# Reading the interface between a minibinder and a Bacteroides integrase domain

The starting design is a 67-residue binder with three helices. Its target, a phage integrase SAM-like domain-containing protein from Bacteroides, may be represented here by just one domain.

Target: MSNFIFFMRDVVGELQDSGNLGTAHVYRSSLNAVLGFHGDDSLRFVDITPEWLKGFEVYLRARGCSWNTVSTYLRTLRAVYNRAVDRGKAEHVPRLFRSVYTGTRADRRKALDGDEMRKVLGSLPRESSVPPPLKRAQELFALMFLL

Starting binder: SSEYIDDYILILESFITRFENRSGGAYARLVVLLERYIDALEDGDDELADALYDRIVDAIEEIRRSR

A model of the two together, with the target as the first chain:
């Protein structure tokens, strides 16, 4: 099974080699915290479970990390994990990071039905006035309504 | 980040809820791709989001062809 620590070290190296030194520093700080929690470099992707992540979150808080620092570390782990999924080194796990603080989502929000979704869509800015990632998301909505 | 991105994510999550109740491996694949897409948008990973967009379109078209 693929090793998370070795993969994350490679990602830090890639960021350093590309000149993204600030991001590389954040990733290294996060990696050092993971090594401190886990105790060695044996961590595999399959070992990263919701329970493991909650334990890591608790560990960070017990060391006095602010919630902003905790959120930064957990978002970094999520980004590394998702990159590993994209590269075929890990399998996607539904809602893996939902039980820990990543700073950008409230707790569970209720799902919208089709009419509620259309109302929210009607309140969004026109396609020509949104950044390209959100314009692409609007295109997906149109396609998914056909399903 | 923009106040509108939370609305986009809510809509994406709502489609996930709609589709995960449907039977069939093609919908299961679409749900996985949508979950990863939400993460990429929240994390500002535009390169990954673009790659996932293309794969989501392919998954949607696969479902439509199977009807």
């Amino acid at each position: 099974m693929s090793n998370f620590i070795f993969f994350m070290r490679d990602v830090v190296g890639e960021l350093q080699d590309s000149g993204n030194l600030g991001t590389a520093h954040v990733y290294r700080s996060s990696l050092n915290a993971v090594l401190g929690f886990h105790g060695d470099d044996s961590l595999r992707f399959v070992d990263i479970t919701p329970e493991w992540l909650k334990g890591f979150e608790v560990y960070l808080r017990a060391r006095g990390c602010s919630w902003n620092t905790v959120s930064t570390y957990l978002r970094t782990l999520r980004a590394v994990y998702n990159r590993a999924v994209d590269r075929g080194k890990a399998e996607h796990v539904p809602r893996l990071f939902r039980s820990v603080y990543t700073g950008t989502r409230a707790d569970r929000r209720k799902a919208l039905d089709g009419d509620e979704m259309r109302k929210v869509l009607g309140s969004l800015p026109r396609e020509s006035s949104v950044p390209p990632p959100l314009k692409r998301a609007q295109e997906l909505f149109a396609l998914m309504f056909l399903l | 980040s923009s106040e509108y991105i939370d609305d986009y994510i809510l809509i994406l999550e709502s489609f996930i809820t709609r589709f995960e109740n449907r039977s069939g491996g093609a919908y299961a694949r679409l749900v996985v791709l949508l979950e990863r897409y939400i993460d990429a948008l929240e994390d500002g990973d535009d390169e990954l989001a673009d790659a996932l967009y293309d794969r989501i379109v392919d998954a949607i078209e696969e479902i439509r062809r199977s009807r």

Binder helix 1 lies against target residues including L112, M117 and F141. Helix 2 reaches R78, N82 and H92, while helix 3 runs along L140, L143 and L147.

All structures and outcomes here are a prediction model's reading of the interface, not laboratory measurements. Each variant is made from, and compared with, the best design so far, called the reference. Mutations are always in the binder, and the partners they touch belong to the target.

## L to H at position 10, A to R at position 51

L10 rests against target R109 and L112, while A51 has no steady partner. What do two polar replacements do?

Result: The modelled interface improves, and this variant becomes the reference. H10 keeps both contacts and adds a hydrogen bond to the K110 backbone, while R51 forms a salt bridge with D86. Either addition could be responsible.

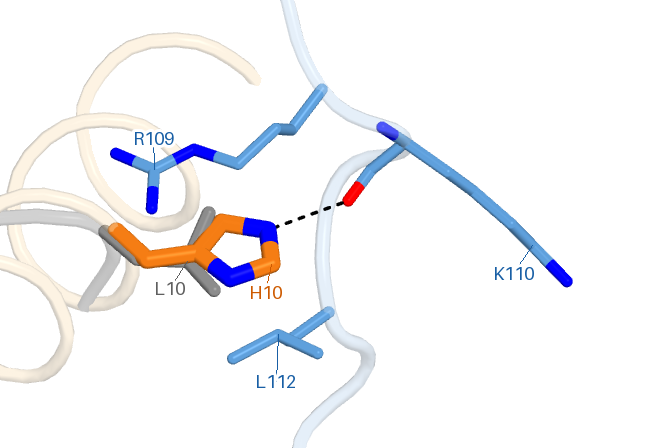
L to H at position 10 beside R109, K110 and L112, with the old side chain gray, the new one orange and target residues blue. Only one of the repeated predictions is pictured each time, with dashes for its possible hydrogen bonds; some don't hold up in repeat predictions, and the text doesn't count them.

## R to P at position 18, F to E at position 19

R18 only grazes the target, and F19 lies against its M144 and L147. How does helix 1 take these mutations?

Result: The variant scores far below the reference. The binder shifts, and neither new residue holds a steady contact. Proline may distort the helix, and glutamate is a poor match for a nonpolar patch.

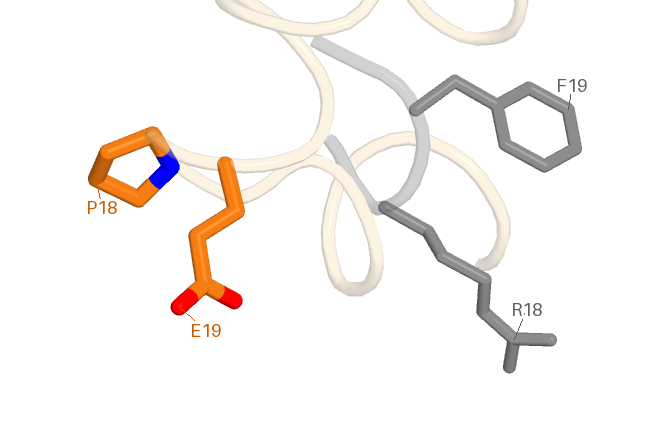
R to P at position 18 and F to E at position 19, with the old binder laid onto the new pose.

## E to L at position 42, D to P at position 46

E42 forms a salt bridge with target R78 and touches T104, while D46 meets P133. What happens without these two acids?

Result: By the model, binding becomes less likely. L42 touches R75 and T104 but gives up R78, and P46 hardly reaches P133. Binder D39 also loses its hydrogen bond to N82. Weaker polar pairing may be the cost, though the proline could contribute.

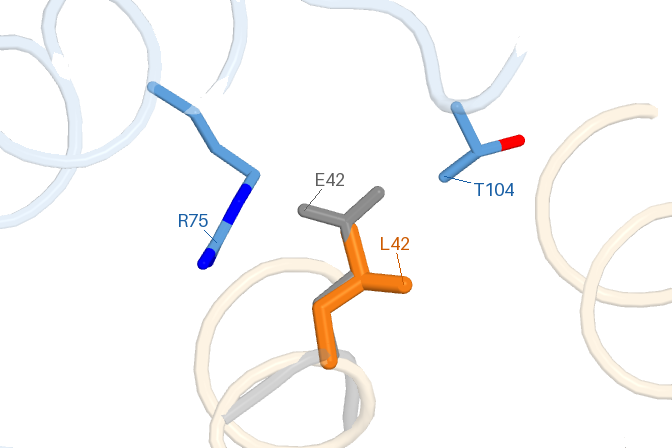
E to L at position 42 near target R75 and T104, with the old binder laid onto the new pose.

## R to M at position 36, D to E at position 39

R36 touches target V85 and H92 and pairs with D86. D39 has a salt bridge to R78 and a hydrogen bond to N82. How does helix 2 fare with one charge removed and another extended?

Result: These mutations are expected to enhance affinity, and both enter the reference. M36 settles against N82 and V85, while E39 keeps the aspartate's partners. Binder E35 gains a salt bridge to R108. Methionine may suit the nonpolar V85 better than a charged side chain does.

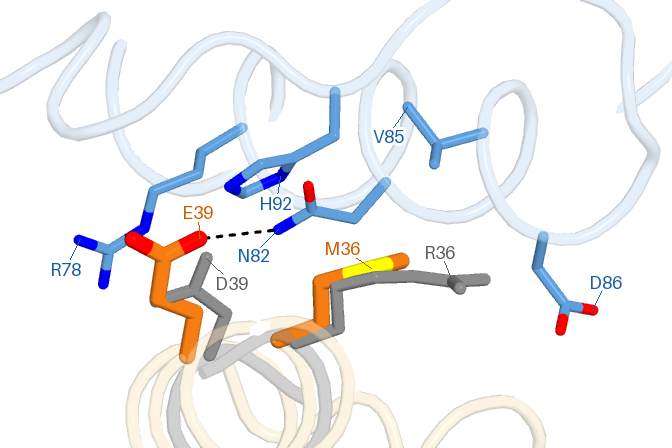
R to M at position 36 and D to E at position 39, with target R78, N82, V85, D86 and H92.

## S to L at position 14, R to Y at position 18

S14 touches target A111 and hydrogen-bonds to the L112 backbone. R18 has no steady partner. What does more hydrophobic surface do here?

Result: The modelled interface deteriorates. L14 touches L112 but loses the hydrogen bond and the A111 contact, while Y18 only brushes L112. A small polar residue probably fits this stretch of target backbone better.

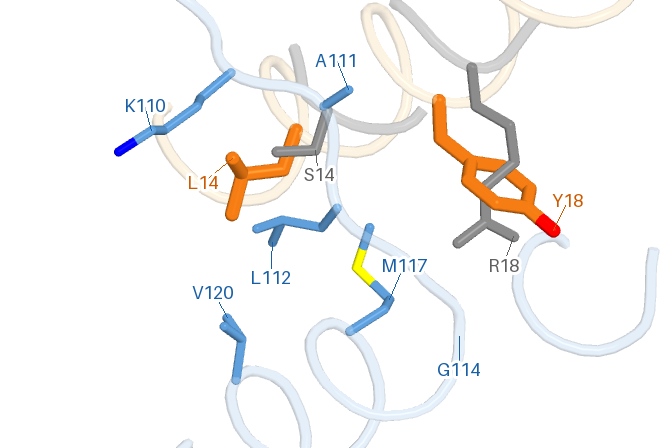
S to L at position 14 and R to Y at position 18, near target A111, L112 and M117.

## H to L at position 10, E to D at position 39

H10 hydrogen-bonds to the target's K110 backbone, and E39 engages R78 and N82. What if both revert to their starting residues?

Result: This variant scores below the reference. L10 still touches R109 and L112 but cannot make the hydrogen bond, whereas D39 keeps the same partners. That points toward histidine's value without isolating it.

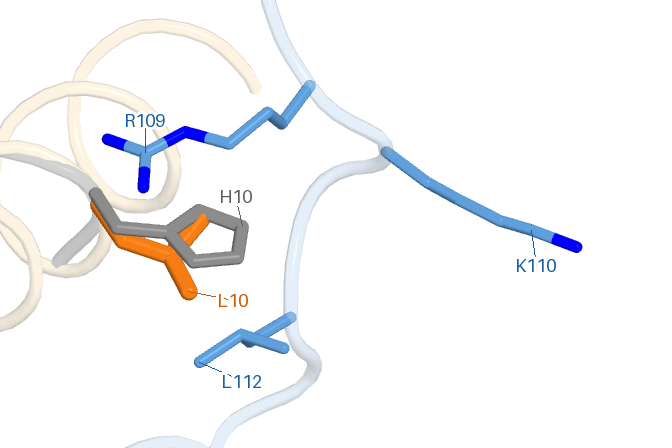
H to L at position 10, beside target R109, K110 and L112.

## L to M at position 34, L to Q at position 48, I to V at position 60

L34 touches target M144, L48 lies against N82, R83 and D86, and I60 contacts L143, M144 and L147. How do the three substitutions add up?

Result: Predicted affinity drops sharply. M34 keeps M144, but the shorter V60 loses it. Q48 hydrogen-bonds to the N82 backbone yet leaves R83, and binder E39 loses its R78 salt bridge. Looser packing at several sites is a plausible cause.

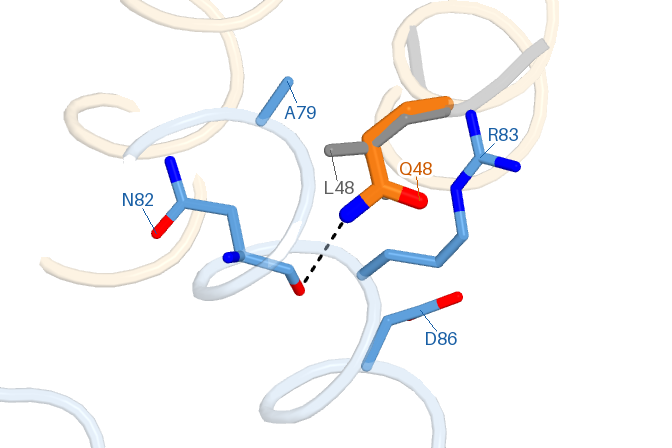
L to Q at position 48, with target A79, N82, R83 and D86.

## I to L at position 11, T to E at position 17, R to Q at position 67

I11 nestles among target M117, V120, L121 and F141. T17 touches A111 and hydrogen-bonds to R108, while R67 skims L146 and L147. Does the model distinguish the replacements?

Result: The variant scores about level with the reference, which stays. L11 keeps all four partners, E17 retains A111 but not R108, and Q67 remains peripheral. Preserved hydrophobic packing probably explains the tolerance.

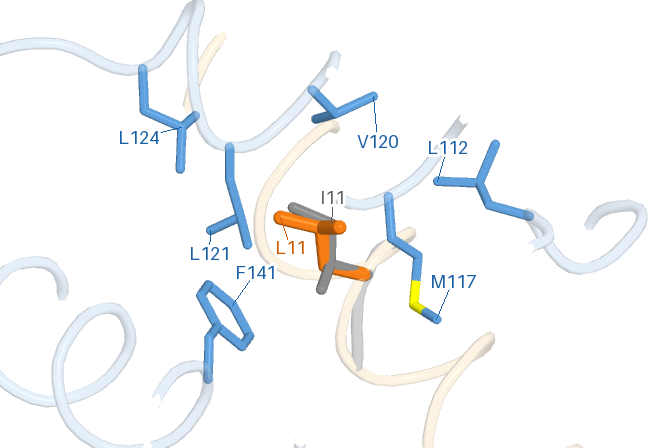
I to L at position 11, among target M117, V120, L121 and F141.

## F to L at position 19, E to A at position 20, M to K at position 36

F19 covers target M144 and L147, E20 pairs with R108, and M36 touches N82 and V85. Which way does this combination go?

Result: The model finds binding less likely. L19 loses L147, and A20 has no steady partner. K36 leaves V85 and hydrogen-bonds to N82 and H92. Binder Y8 also sheds contacts, so the new bonds apparently cannot offset the scattered losses.

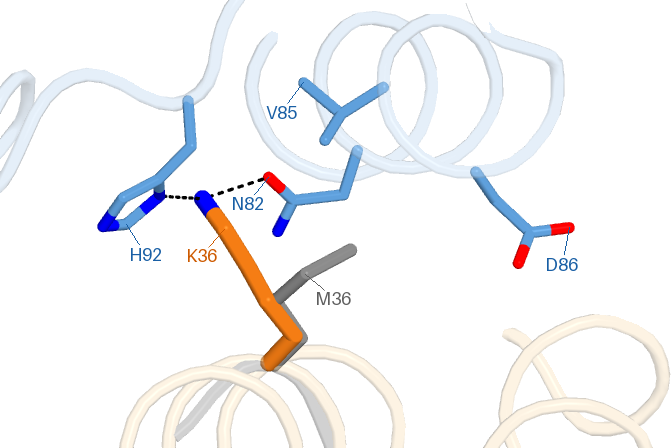
M to K at position 36, with target N82, V85, D86 and H92.

## Y to T at position 8, M to E at position 36, R to L at position 67

Y8 spans target L124, L134, A137, Q138 and F141, hydrogen-bonding to Q138. M36 meets N82 and V85, and R67 is marginal. What follows from replacing them?

Result: The modelled interface deteriorates greatly. T8 reaches only L134 and F141, E36 trades its packing for a hydrogen bond to H92, and L67 has no steady contact. Losing the broad aromatic ring probably matters, as may a charge at position 36.

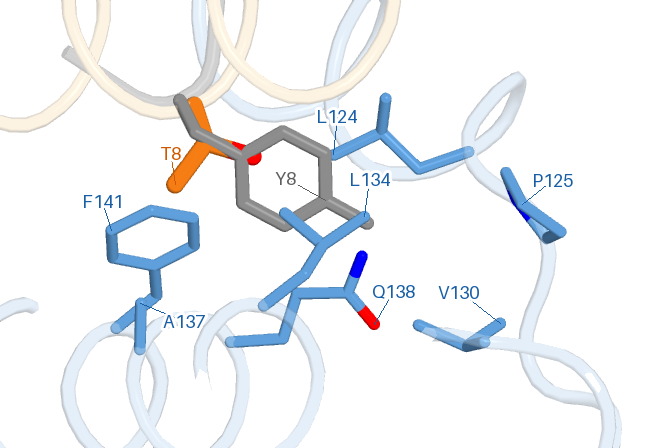
Y to T at position 8, with target L124, L134, A137, Q138 and F141.

## V to Q at position 32, E to Q at position 42

V32 touches target H92, while E42 pairs with R78 and meets T104. How do two glutamines compare?

Result: Expected affinity is essentially unchanged, and the reference stands. Q32 still touches H92, and Q42 keeps T104 while hydrogen-bonding to R78. Given the earlier leucine variant, position 42 seems to need polarity more than charge.

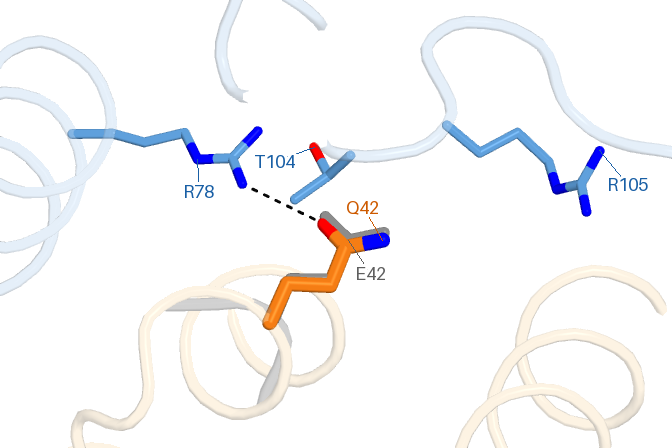
E to Q at position 42, near target R78, T104 and R105.

## R to N at position 22, L to D at position 34, E to K at position 39

R22 hydrogen-bonds to the target's L147 backbone, L34 rests on M144, and E39 engages R78 and N82. What does this rearrangement of charges do?

Result: The variant falls far below the reference, and the model cannot place it reliably. No new contacts can be read. Burying aspartate near M144 and pointing lysine toward R78 are both plausible liabilities.

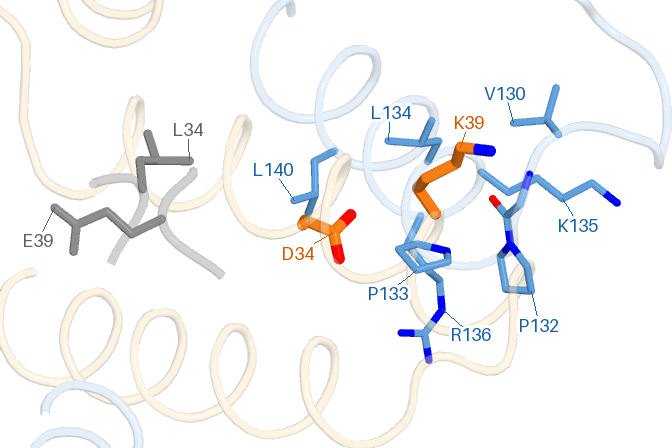
L to D at position 34 and E to K at position 39, with the variant laid onto the earlier pose and target P133, L134, R136 and L140 drawn.

## D to M at position 7, Y to F at position 53

D7 touches target V120. Y53 lies on R136 and L140 and hydrogen-bonds to E139. What is the effect of making both less polar?

Result: By the model, binding is about as likely as before, so neither mutation is kept. M7 adds L124, and F53 touches R136, E139 and L140 without the hydrogen bond. The hydroxyl may be dispensable, or the two effects may cancel.

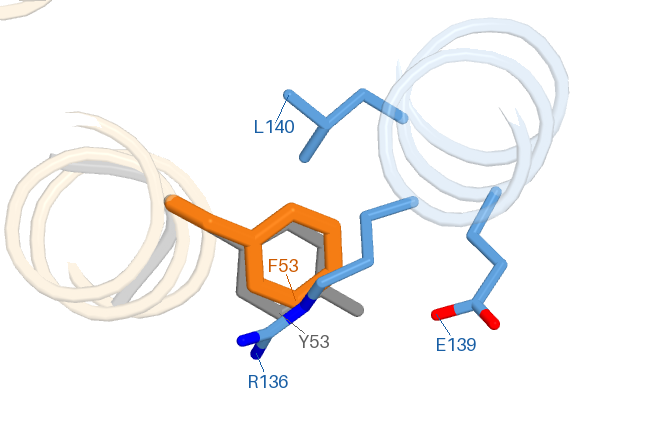
Y to F at position 53, against target R136, E139 and L140.

## D to N at position 6, D to E at position 45

D6 forms salt bridges with target R105 and R109, and D45 with R83. What happens when one is neutralized and the other lengthened?

Result: The modelled interface holds roughly steady, leaving the reference in place. N6 loses both salt bridges but keeps a backbone hydrogen bond to R109. E45 retains its bridge and adds packing against A79 and R83, which may compensate.

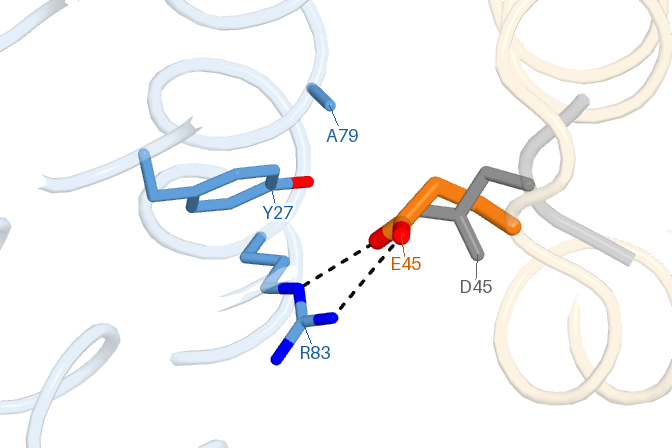
D to E at position 45, near target A79 and R83.

## H to D at position 10, L to K at position 48, I to E at position 60

H10 contacts target R109, K110 and L112. L48 touches N82, R83 and D86, and I60 meets L143, M144 and L147. How do charged residues fare here?

Result: The mutations are expected to reduce affinity severely. D10 loses the K110 hydrogen bond and scarcely reaches its neighbors. K48 pairs with D86 but leaves N82 and R83, while E60 loses M144 and brings charge to a hydrophobic patch. All three could contribute.

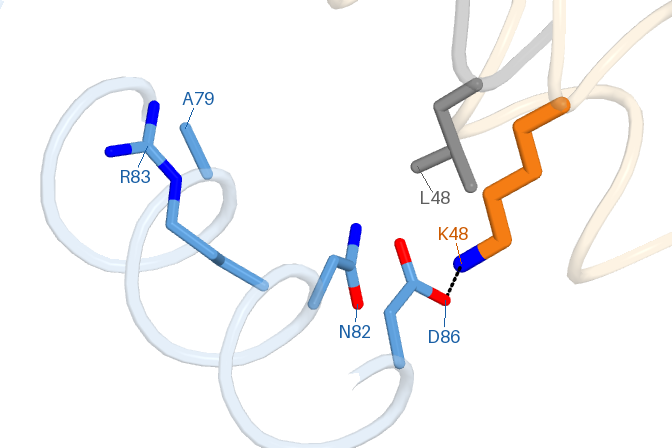
L to K at position 48, with target A79, N82, R83 and D86.

## T to E at position 17, Y to F at position 37, D to E at position 50

T17 touches target A111 and hydrogen-bonds to R108. Y37 lies on A137 and L140, hydrogen-bonding to the P133 and A137 backbones. D50 pairs with R136. How does this set compare?

Result: It scores above the reference and replaces it. E17 hydrogen-bonds to the A111 backbone, F37 keeps its packing without the hydrogen bonds, and E50 retains R136. Binder L41 newly touches P133 and L134, suggesting a closer nonpolar fit. E17 also appears in an earlier neutral variant, and no single mutation can be credited.

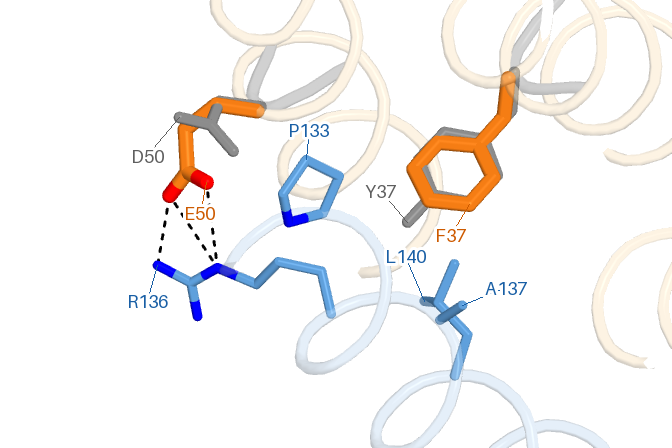
Y to F at position 37 and D to E at position 50, with target P133, R136, A137 and L140.

## The best design and what the target favors

This last variant is the best overall. It carries H10, E17, M36, F37, E39, E50 and R51, and scores far above the start with a confidently predicted interface.

Final binder: SSEYIDDYIHILESFIERFENRSGGAYARLVVLLEMFIEALEDGDDELAERLYDRIVDAIEEIRRSR

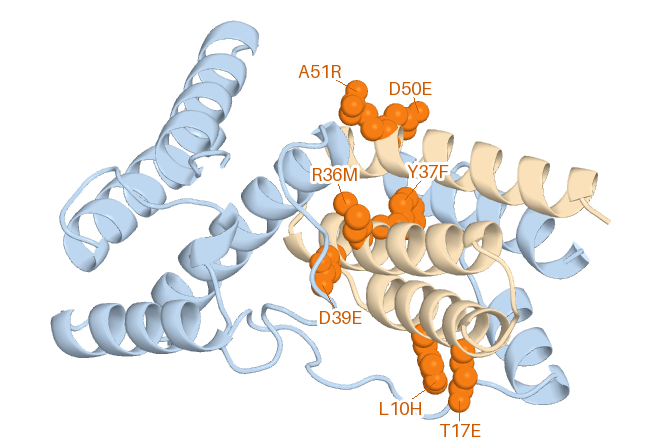
The final complex, with the target pale blue, the binder pale orange and side chains that differ from the start as orange spheres.

Because mutations come in groups, preferences at single positions remain inferences. The predictions favor a hydrophobic center: binder Y8, I11 or L11, F15, F19, L34, F37 and I60 cover the target surface running from M117 and L124 to F141, M144 and L147. Methionine at position 36 appears to suit V85, and leucine at 48 the side chains of N82 and R83.

Around that center, the model favors hydrogen bonds from binder H10 and S14 to the target backbone at K110 and L112. It also favors complementary partners for the target's charges: an acid at position 39 and a polar residue at 42 for R78, an acid at 50 for R136, and arginine at 51 for D86.

The predictions argue against shrinking the side chains at binder positions 8, 19 and 60, placing charge at 19, 34, 36, 48 or 60, aiming lysine at target R78, or introducing proline into the middle of helix 1.